# Shaping a minibinder for a CRISPR-associated protein

A glycine, the one residue with no side chain, sits between a methionine and a glutamate in a loop of the binding site. The target is a CRISPR-associated protein from the Bacteroidota/Chlorobiota group, possibly a single domain of it.

Target sequence: MLLNFSNHPSASWPENQIKIAQQWGVIQDLPFPPIDPTADEQEIDMLAQQYLSQILEINPNAVHVMGELTFSFKLIELLKSHGVTCIASTTSRNTQEMSDGTKVSKFEFVQFRSY

The binder has 72 residues and four helices.

Starting sequence: QSPDEEFEEYLDQLYNIYVNRMGLDPEKVREFLSILRSQREWLKERGIPQDLIDYFFYDPDNMAQYVKVFFQ

Predicted starting complex, target first:
Amino acid sequence: MLLNFSNHPSASWPENQIKIAQQWGVIQDLPFPPIDPTADEQEIDMLAQQYLSQILEINPNAVHVMGELTFSFKLIELLKSHGVTCIASTTSRNTQEMSDGTKVSKFEFVQFRSY
Amino acid sequence: QSPDEEFEEYLDQLYNIYVNRMGLDPEKVREFLSILRSQREWLKERGIPQDLIDYFFYDPDNMAQYVKVFFQ
């Protein structure tokens, strides 16, 4: 089983991403928590421990982690120390200028990469 | 255009959206943007791949969630 720990539910993934991800088995989604930008390092460490315990109980073959990076890297370190495979999506970024002059980035899946 | 110049352009765009279109407090918006700058530098100093850094900051869903928590 692949645990998708991100804000992008697997139902919205392009077909090629789903097919590649299925090498780890069935895909299950775990919503990524909102991270307070003002949280200090101790608060982030406590949250990482909380999610480590939850993920170890789920016992996935791999965890796809895509979210707020200061929390993510703390959690990834913990997961890897417990023998859990952690992967990221790599993406191709396309930036488009909208009619109101704002620039918006869109990301297309390229491949999975180990942390 | 350098990645740093692109990021500052993006922050200017966020400031305009948050202050002029959404009416959020300019001083609090400046504080939020300062946090984003500091976090990006922290990530770069730790050698986090630029593609992951760019994904976090430029993905609209990630940024919308981040701003929502800060301004609640």
């Amino acid at each position: 089983m692949l645990l998708n720990f991100s804000n992008h539910p697997s139902a919205s993934w392009p077909e090629n991403q789903i097919k590649i991800a299925q090498q780890w088995g069935v895909i299950q989604d775990l919503p990524f928590p909102p991270i307070d930008p003002t949280a200090d390092e101790q608060e982030i460490d406590m949250l990482a421990q909380q999610y480590l315990s939850q993920i170890l109980e789920i016992n996935p073959n791999a965890v796809h982690v895509m979210g707020e990076l200061t929390f993510s890297f703390k959690l990834i370190e913990l997961l890897k120390s417990h023998g859990v495979t952690c992967i990221a999506s790599t993406t191709s970024r396309n930036t488009q200028e909208m009619s109101d002059g704002t620039k918006v980035s869109k990301f297309e899946f390229v491949q999975f990469r180990s942390y | 255009q350098s990645p740093d110049e692109e990021f500052e352009e993006y922050l200017d765009q966020l400031y305009n959206i948050y202050v002029n279109r959404m009416g959020l407090d300019p001083e609090k918006v400046r504080e939020f943007l300062s946090i984003l700058r500091s976090q990006r530098e922290w990530l770069k100093e730790r050698g986090i791949p630029q593609d992951l850094i760019d994904y976090f900051f430029y993905d609209p869903d990630n940024m919308a969630q981040y701003v929502k928590v800060f301004f609640q």

All structures and effects on binding described here come from computational prediction, and none from measurement at the bench. Each step changes the reference, meaning the best design so far, and its changes carry forward only if the result ranks higher. Changed residues always belong to the binder.

## Step 1: Leu66 and Arg69

Problem: What follows from leucine in place of Tyr66 and arginine in place of Val69?

Solution: The design ranks far worse. In helix 4, Tyr66 rests against target Pro37 and Glu68, which leucine only grazes. Arginine keeps valine's partners and adds target Ile35. Losing the ring may be the cost, though the changes are not separated.

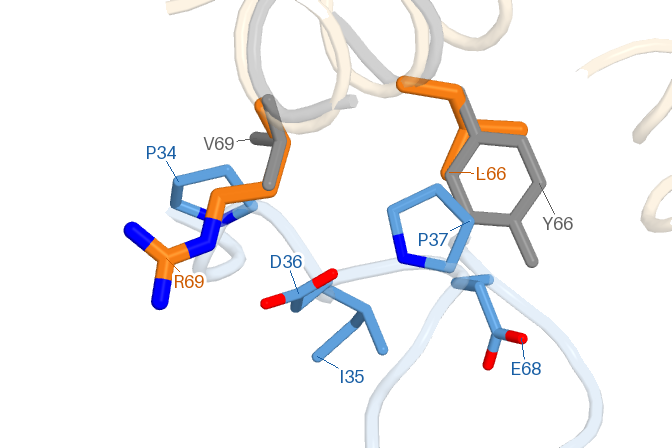
Leu66 and Arg69 near target Pro34, Pro37 and Glu68, with old side chains gray, new ones orange and target residues blue. Here and below, any dashes link polar atoms that lie close in one sampled model; only those that persist from model to model count as bonds in the text.

## Step 2: Leu13 and Val52

Problem: How does the binder fare with leucine in place of Gln13 and valine in place of Leu52?

Solution: It ranks far lower, with no reliable placement on the target. Gln13 in helix 1 normally hydrogen-bonds to the backbone of target Lys103, and Leu52 in helix 3 meets target Met66. Leucine's side chain cannot make that bond and valine has less reach, so either could matter.

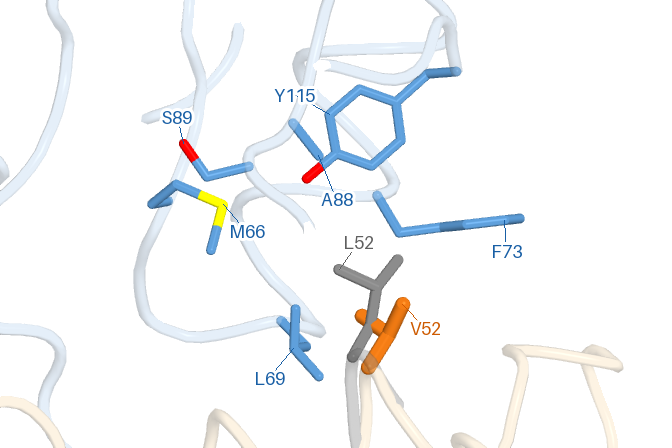
Valine in place of Leu52, near target Met66, Leu69 and Phe73.

## Step 3: Ala29 and Trp56

Problem: What about alanine in place of Val29 and tryptophan in place of Phe56?

Solution: This pair ranks better and becomes the reference. Position 29 in helix 2 has no lasting target contact either way. In helix 3, tryptophan keeps phenylalanine's contacts with target Glu68 and Leu69 and adds Gly67. Its broader ring plausibly covers the space that glycine leaves open.

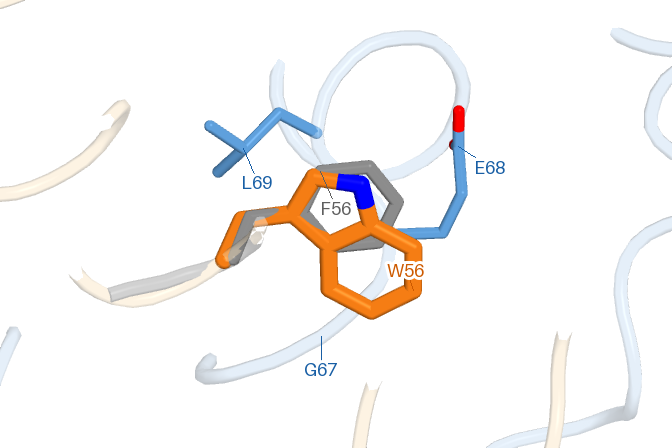
Tryptophan in place of Phe56, beside target Gly67, Glu68 and Leu69.

## Step 4: Val17 and Tyr56

Problem: Where do valine in place of Ile17 and tyrosine in place of Trp56 leave the design?

Solution: They are predicted to diminish binding greatly. In helix 1, valine loses isoleucine's contact with target Thr102. Tyrosine meets the same residues as tryptophan, but its smaller ring and hydroxyl may fit them less well. Binder Leu52 also loses target Tyr115.

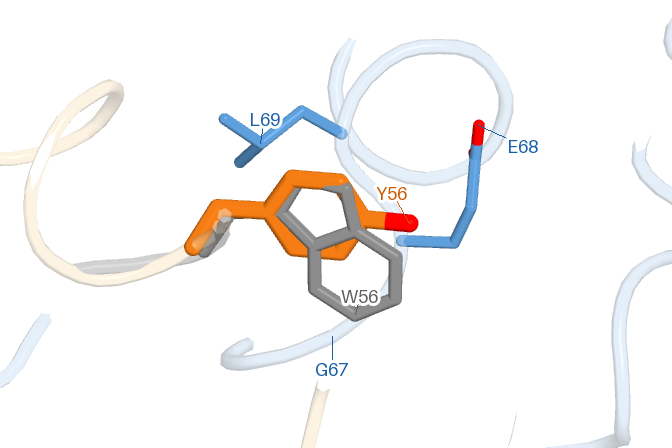
Tyrosine in place of Trp56, beside target Gly67, Glu68 and Leu69.

## Step 5: Glu39 and Leu48

Problem: What happens with glutamate in place of Gln39 and leucine in place of Ile48?

Solution: The design ranks higher, and both changes stay. In helix 2, Gln39 only brushes target Pro37 and Glu68; glutamate settles against target Thr70, despite the like charge of Glu68 nearby. Loop residue 48 keeps target Phe73 and adds Leu69. Binder Trp42 and Arg46 gain target Phe73, and binder Leu43 gains target Thr70, so better packing may outweigh the repulsion.

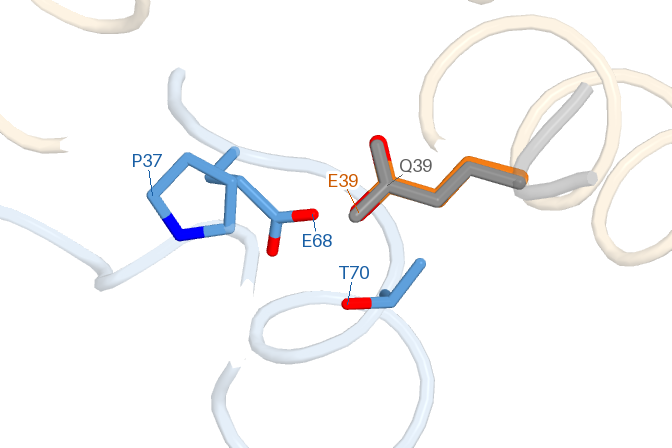
Glutamate in place of Gln39, near target Pro37, Glu68 and Thr70.

## Step 6: Lys46 and Gln55

Problem: How do lysine in place of Arg46 and glutamine in place of Tyr55 compare with the reference?

Solution: The ranking is about level, so the reference stands. Lysine in helix 2 lies against target Phe73, as arginine does. In helix 3, glutamine gives up tyrosine's hydrogen bond to target His8 and contact with Met66, bonding instead to target Thr91 and the Ser89 backbone while keeping Phe107. Binder Pro49 and Leu52 lose target Arg113 and Met66, respectively. Gains and losses seem to cancel.

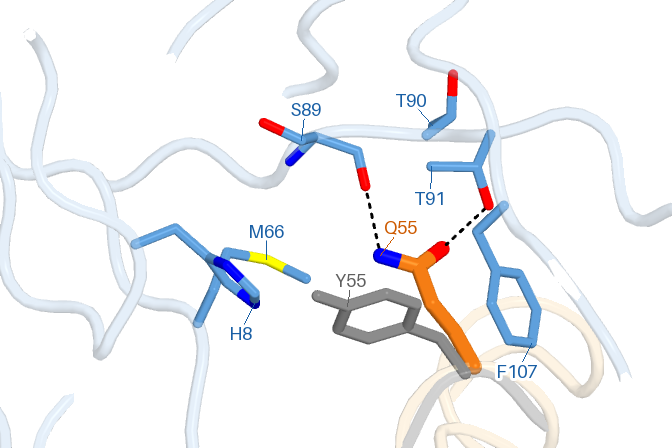
Glutamine in place of Tyr55, among target His8, Ser89 and Thr91.

## Step 7: Lys24, Lys46 and Gln55

Problem: What if lysine in place of Leu24 joins lysine in place of Arg46 and glutamine in place of Tyr55?

Solution: The result ranks worse. Positions 46 and 55 behave as in step 6, which points to Lys24. Neither side chain at this loop position holds a target contact, so the interface does not explain the drop.

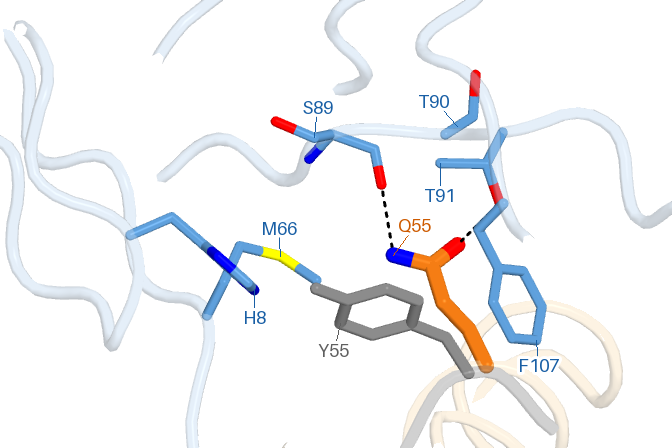
Glutamine in place of Tyr55, near target Met66, Thr91 and Phe107.

## Step 8: Lys31 and Gln55

Problem: And lysine in place of Glu31, with glutamine in place of Tyr55?

Solution: This ranks lower than the reference. Gln55 makes the same trade of hydrogen bonds, while position 31 in helix 2 reverses charge without engaging the target before or after. The contacts leave the cause open.

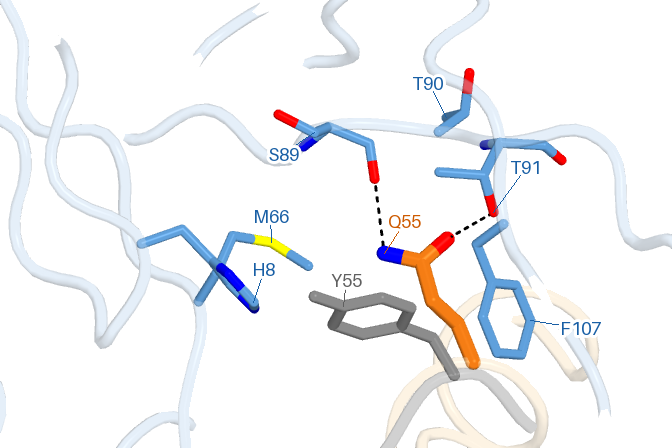
Glutamine in place of Tyr55, with target His8, Ser89 and Phe107.

## Step 9: Tyr13 and Tyr56

Problem: What comes of tyrosine in place of both Gln13 and Trp56?

Solution: Predicted binding diminishes sharply, and the bound arrangement is uncertain. Glutamine's bond to the target Lys103 backbone and tryptophan's fit over target Gly67 are disturbed together, so neither change can be singled out.

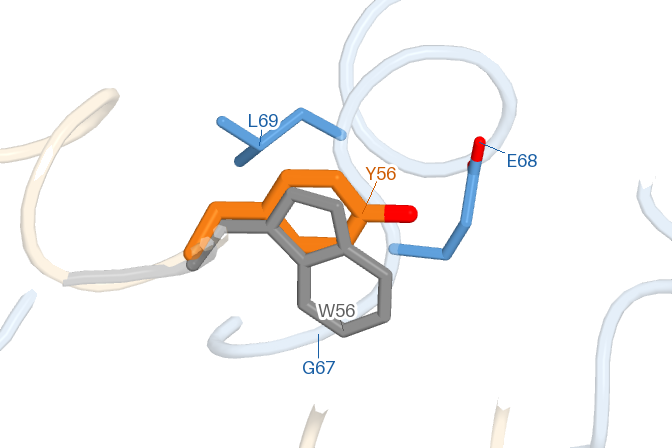
Tyrosine in place of Trp56, with target Gly67, Glu68 and Leu69.

## Step 10: His42 and Glu54

Problem: What is the effect of histidine in place of Trp42 and glutamate in place of Asp54?

Solution: The pair ranks worse. Trp42 spans target Thr70, Phe73 and Lys74; histidine holds none of them, and its helix 2 neighbors lose contacts too. In helix 3, glutamate forms a salt bridge with target Arg93, which aspartate only skims. That gain apparently cannot repay the lost packing.

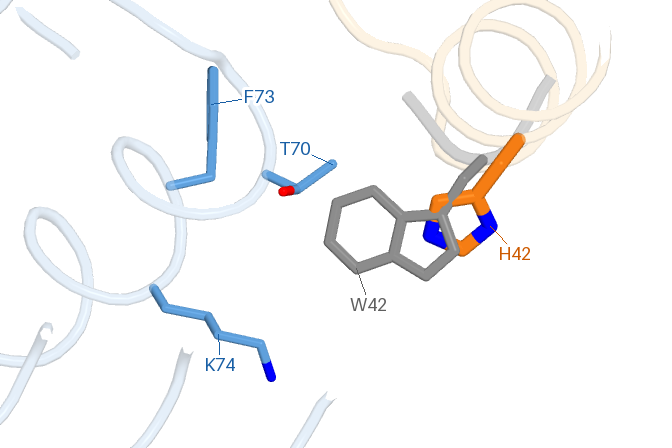
Histidine in place of Trp42, near target Thr70, Phe73 and Lys74.

## Step 11: Phe55 and Phe56

Problem: How does phenylalanine in place of both Tyr55 and Trp56 rank?

Solution: It ranks far lower. Phe55 keeps target Met66 and Phe107 but lacks the hydroxyl that bonds to target His8. Phe56 meets tryptophan's partners with a smaller ring. Both losses may contribute.

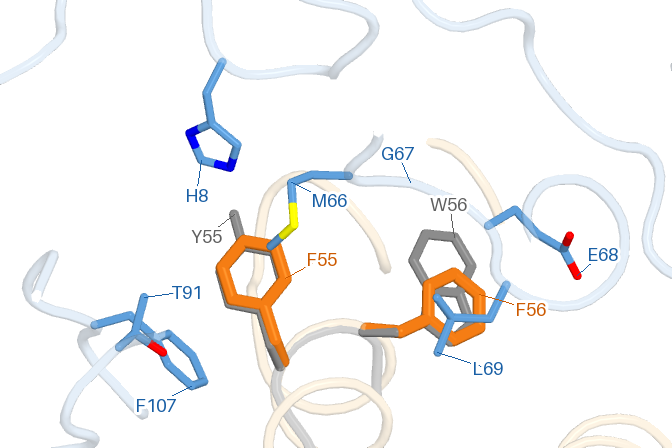
Phenylalanine in place of Tyr55 and Trp56, near target His8, Met66 and Gly67.

## Step 12: Trp6 and Asn55

Problem: What do tryptophan in place of Glu6 and asparagine in place of Tyr55 do?

Solution: They rank far worse, and no dependable complex emerges. Tryptophan cannot keep the helix 1 salt bridge to target Arg93, and asparagine may be too short to bond as tyrosine or glutamine does.

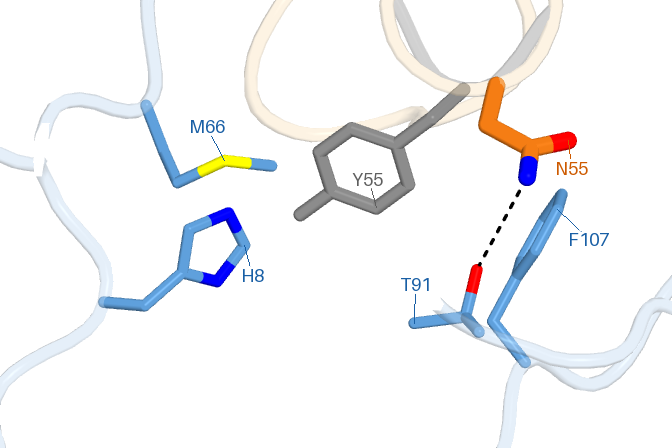
Asparagine in place of Tyr55, with target His8, Thr91 and Phe107.

## Step 13: Lys46, Gln55 and Tyr57

Problem: What results from lysine in place of Arg46, glutamine in place of Tyr55 and tyrosine in place of Phe57?

Solution: The trio is predicted to boost binding and becomes the reference. Lys46 and Gln55 repeat their contacts from step 6, so Tyr57 in helix 3 makes the difference, although neither it nor phenylalanine steadily touches the target. Elsewhere, binder Gln13 gains packing against target Lys103, while binder Gln65 loses its bond to target Asn7. The benefit is presumably indirect.

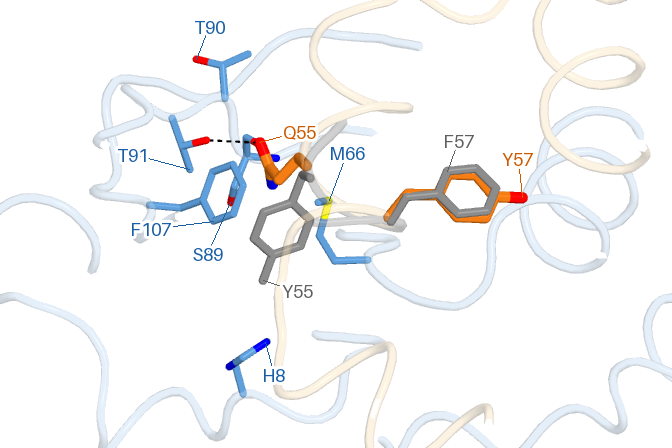
The changes to Gln55 and Tyr57, with target Ser89, Thr91 and Phe107.

## Step 14: His56 and Trp59

Problem: What about histidine in place of Trp56 and tryptophan in place of Asp59?

Solution: The design ranks far lower and cannot be placed with confidence. Histidine offers target Gly67 through Leu69 a smaller, more polar ring, while tryptophan may crowd the binder loop where Asp59 meets target Phe107.

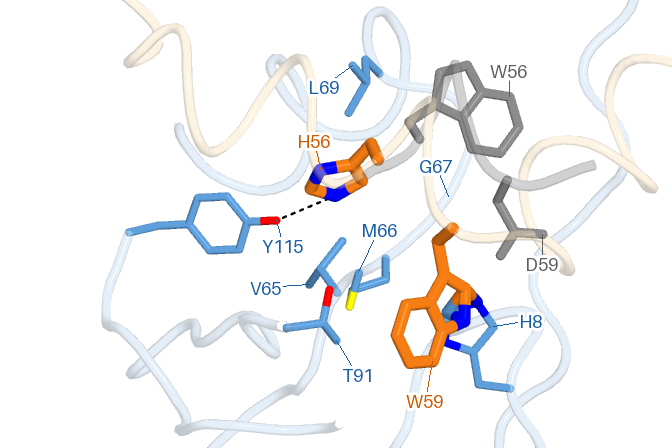
The changes to His56 and Trp59, with target His8, Gly67 and Leu69.

## Step 15: Asn69 and Ile70

Problem: How does the design respond to asparagine in place of Val69 and isoleucine in place of Phe70?

Solution: It ranks far worse, with its position on the target unresolved. In helix 4 of the reference, Val69 touches target Asp36 and Pro37, and Phe70 touches target Pro37 and Thr38. Adding polarity and removing a ring probably spoils the cover over that proline.

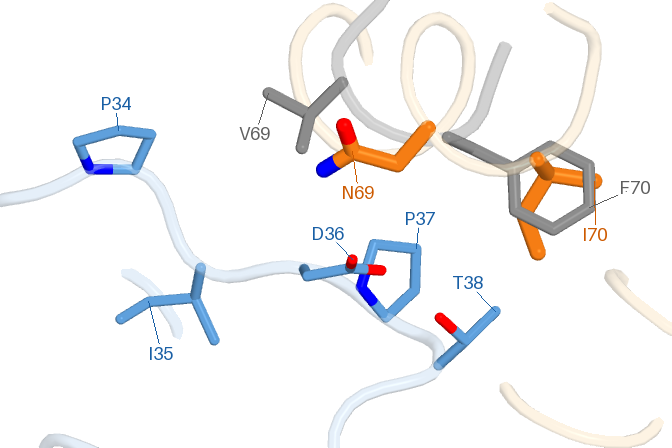
The changes to Asn69 and Ile70, with target Asp36, Pro37 and Thr38.

## Step 16: Tyr55 and Tyr56

Problem: Where does tyrosine in place of both Gln55 and Trp56 lead?

Solution: The result ranks lower. Tyr55 regains target His8 and Met66 but surrenders the bonds to target Ser89 and Thr91. Tyr56 keeps tryptophan's partners. Since the exchange at 55 looks roughly even in step 6, the smaller ring at 56 is the likelier cause.

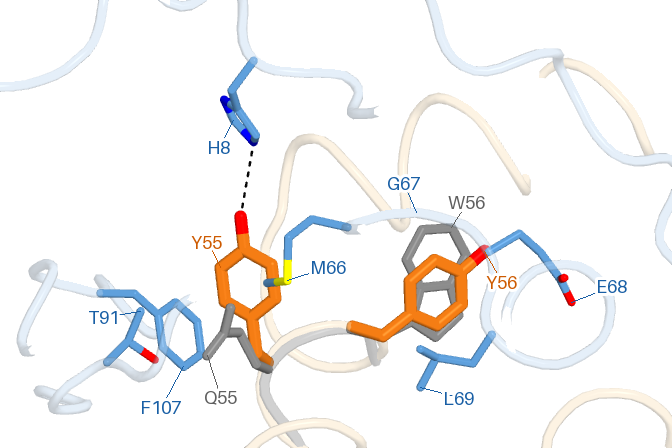
Tyrosine in place of Gln55 and Trp56, near target His8, Gly67 and Thr91.

## Step 17: Leu58 and Ala59

Problem: What follows from leucine in place of Tyr58 and alanine in place of Asp59?

Solution: Binding is predicted to diminish greatly. Tyr58, ending helix 3, lies against target Arg93 and Phe107, which leucine hardly reaches. Alanine keeps aspartate's contact with Phe107. Binder Gln55 and Trp56 gain bonds to the target backbone, but these seemingly cannot offset the missing ring and binder Leu48's loss of target Phe73.

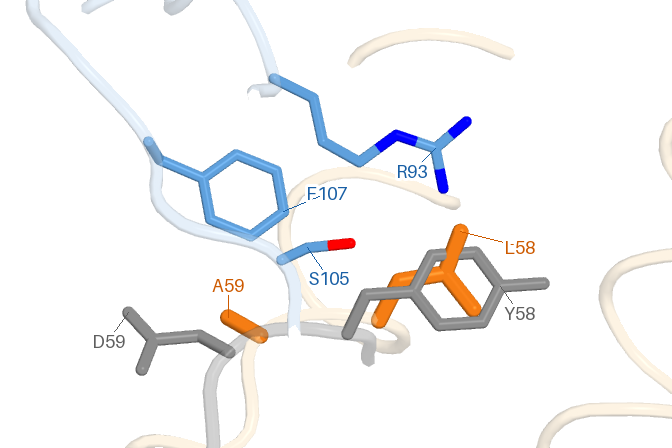
The changes to Leu58 and Ala59, near target Arg93, Ser105 and Phe107.

## Step 18: Phe46 and Leu66

Problem: How do phenylalanine in place of Lys46 and leucine in place of Tyr66 fare?

Solution: They rank far worse, leaving no trustworthy bound structure. In the reference, Lys46 meets target Phe73, and Tyr66 meets target Pro37 and Glu68. Leu66 also appears in step 1, which casts suspicion on it without isolating it.

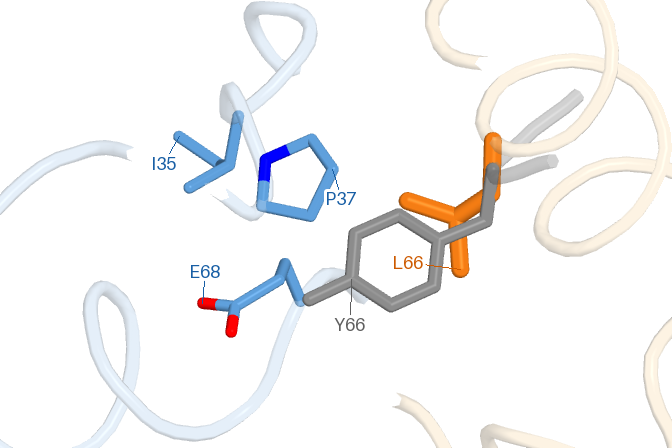
Leucine in place of Tyr66, with target Ile35, Pro37 and Glu68.

## The resulting design

The best design comes from step 13 and ranks far better than the start. It carries Ala29, Glu39, Lys46, Leu48, Gln55, Trp56 and Tyr57.

Final sequence: QSPDEEFEEYLDQLYNIYVNRMGLDPEKAREFLSILRSEREWLKEKGLPQDLIDQWYYDPDNMAQYVKVFFQ

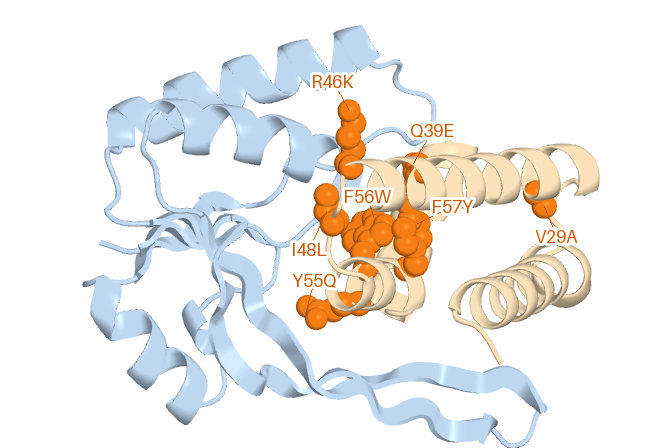
The whole final complex, with the target pale blue, the binder pale orange and side chains that differ from the start as orange spheres.

## What this target wants

The predictions favor broad aromatic side chains on the binder: Trp56 over target Gly67 through Leu69, Trp42 on the target helix bearing Phe73, Tyr58 against target Arg93 and Phe107, and Tyr66 and Phe70 around target Pro37. Nonpolar binder residues Leu48, Leu52 and Val69 complete the packing.

At binder position 55 they favor a long hydrogen-bonding side chain, glutamine or tyrosine, with Gln55 ranking best alongside Lys46 and Tyr57. The favored design also keeps Gln13 bonded to the target backbone and Glu6 paired with target Arg93.

Because the changes come in groups, these preferences are inferences. The predictions argue against shrinking the aromatic anchors, stripping the hydrogen bonds at positions 13 and 55, trading broad packing for a salt bridge, or assuming that a lysine away from the interface is harmless.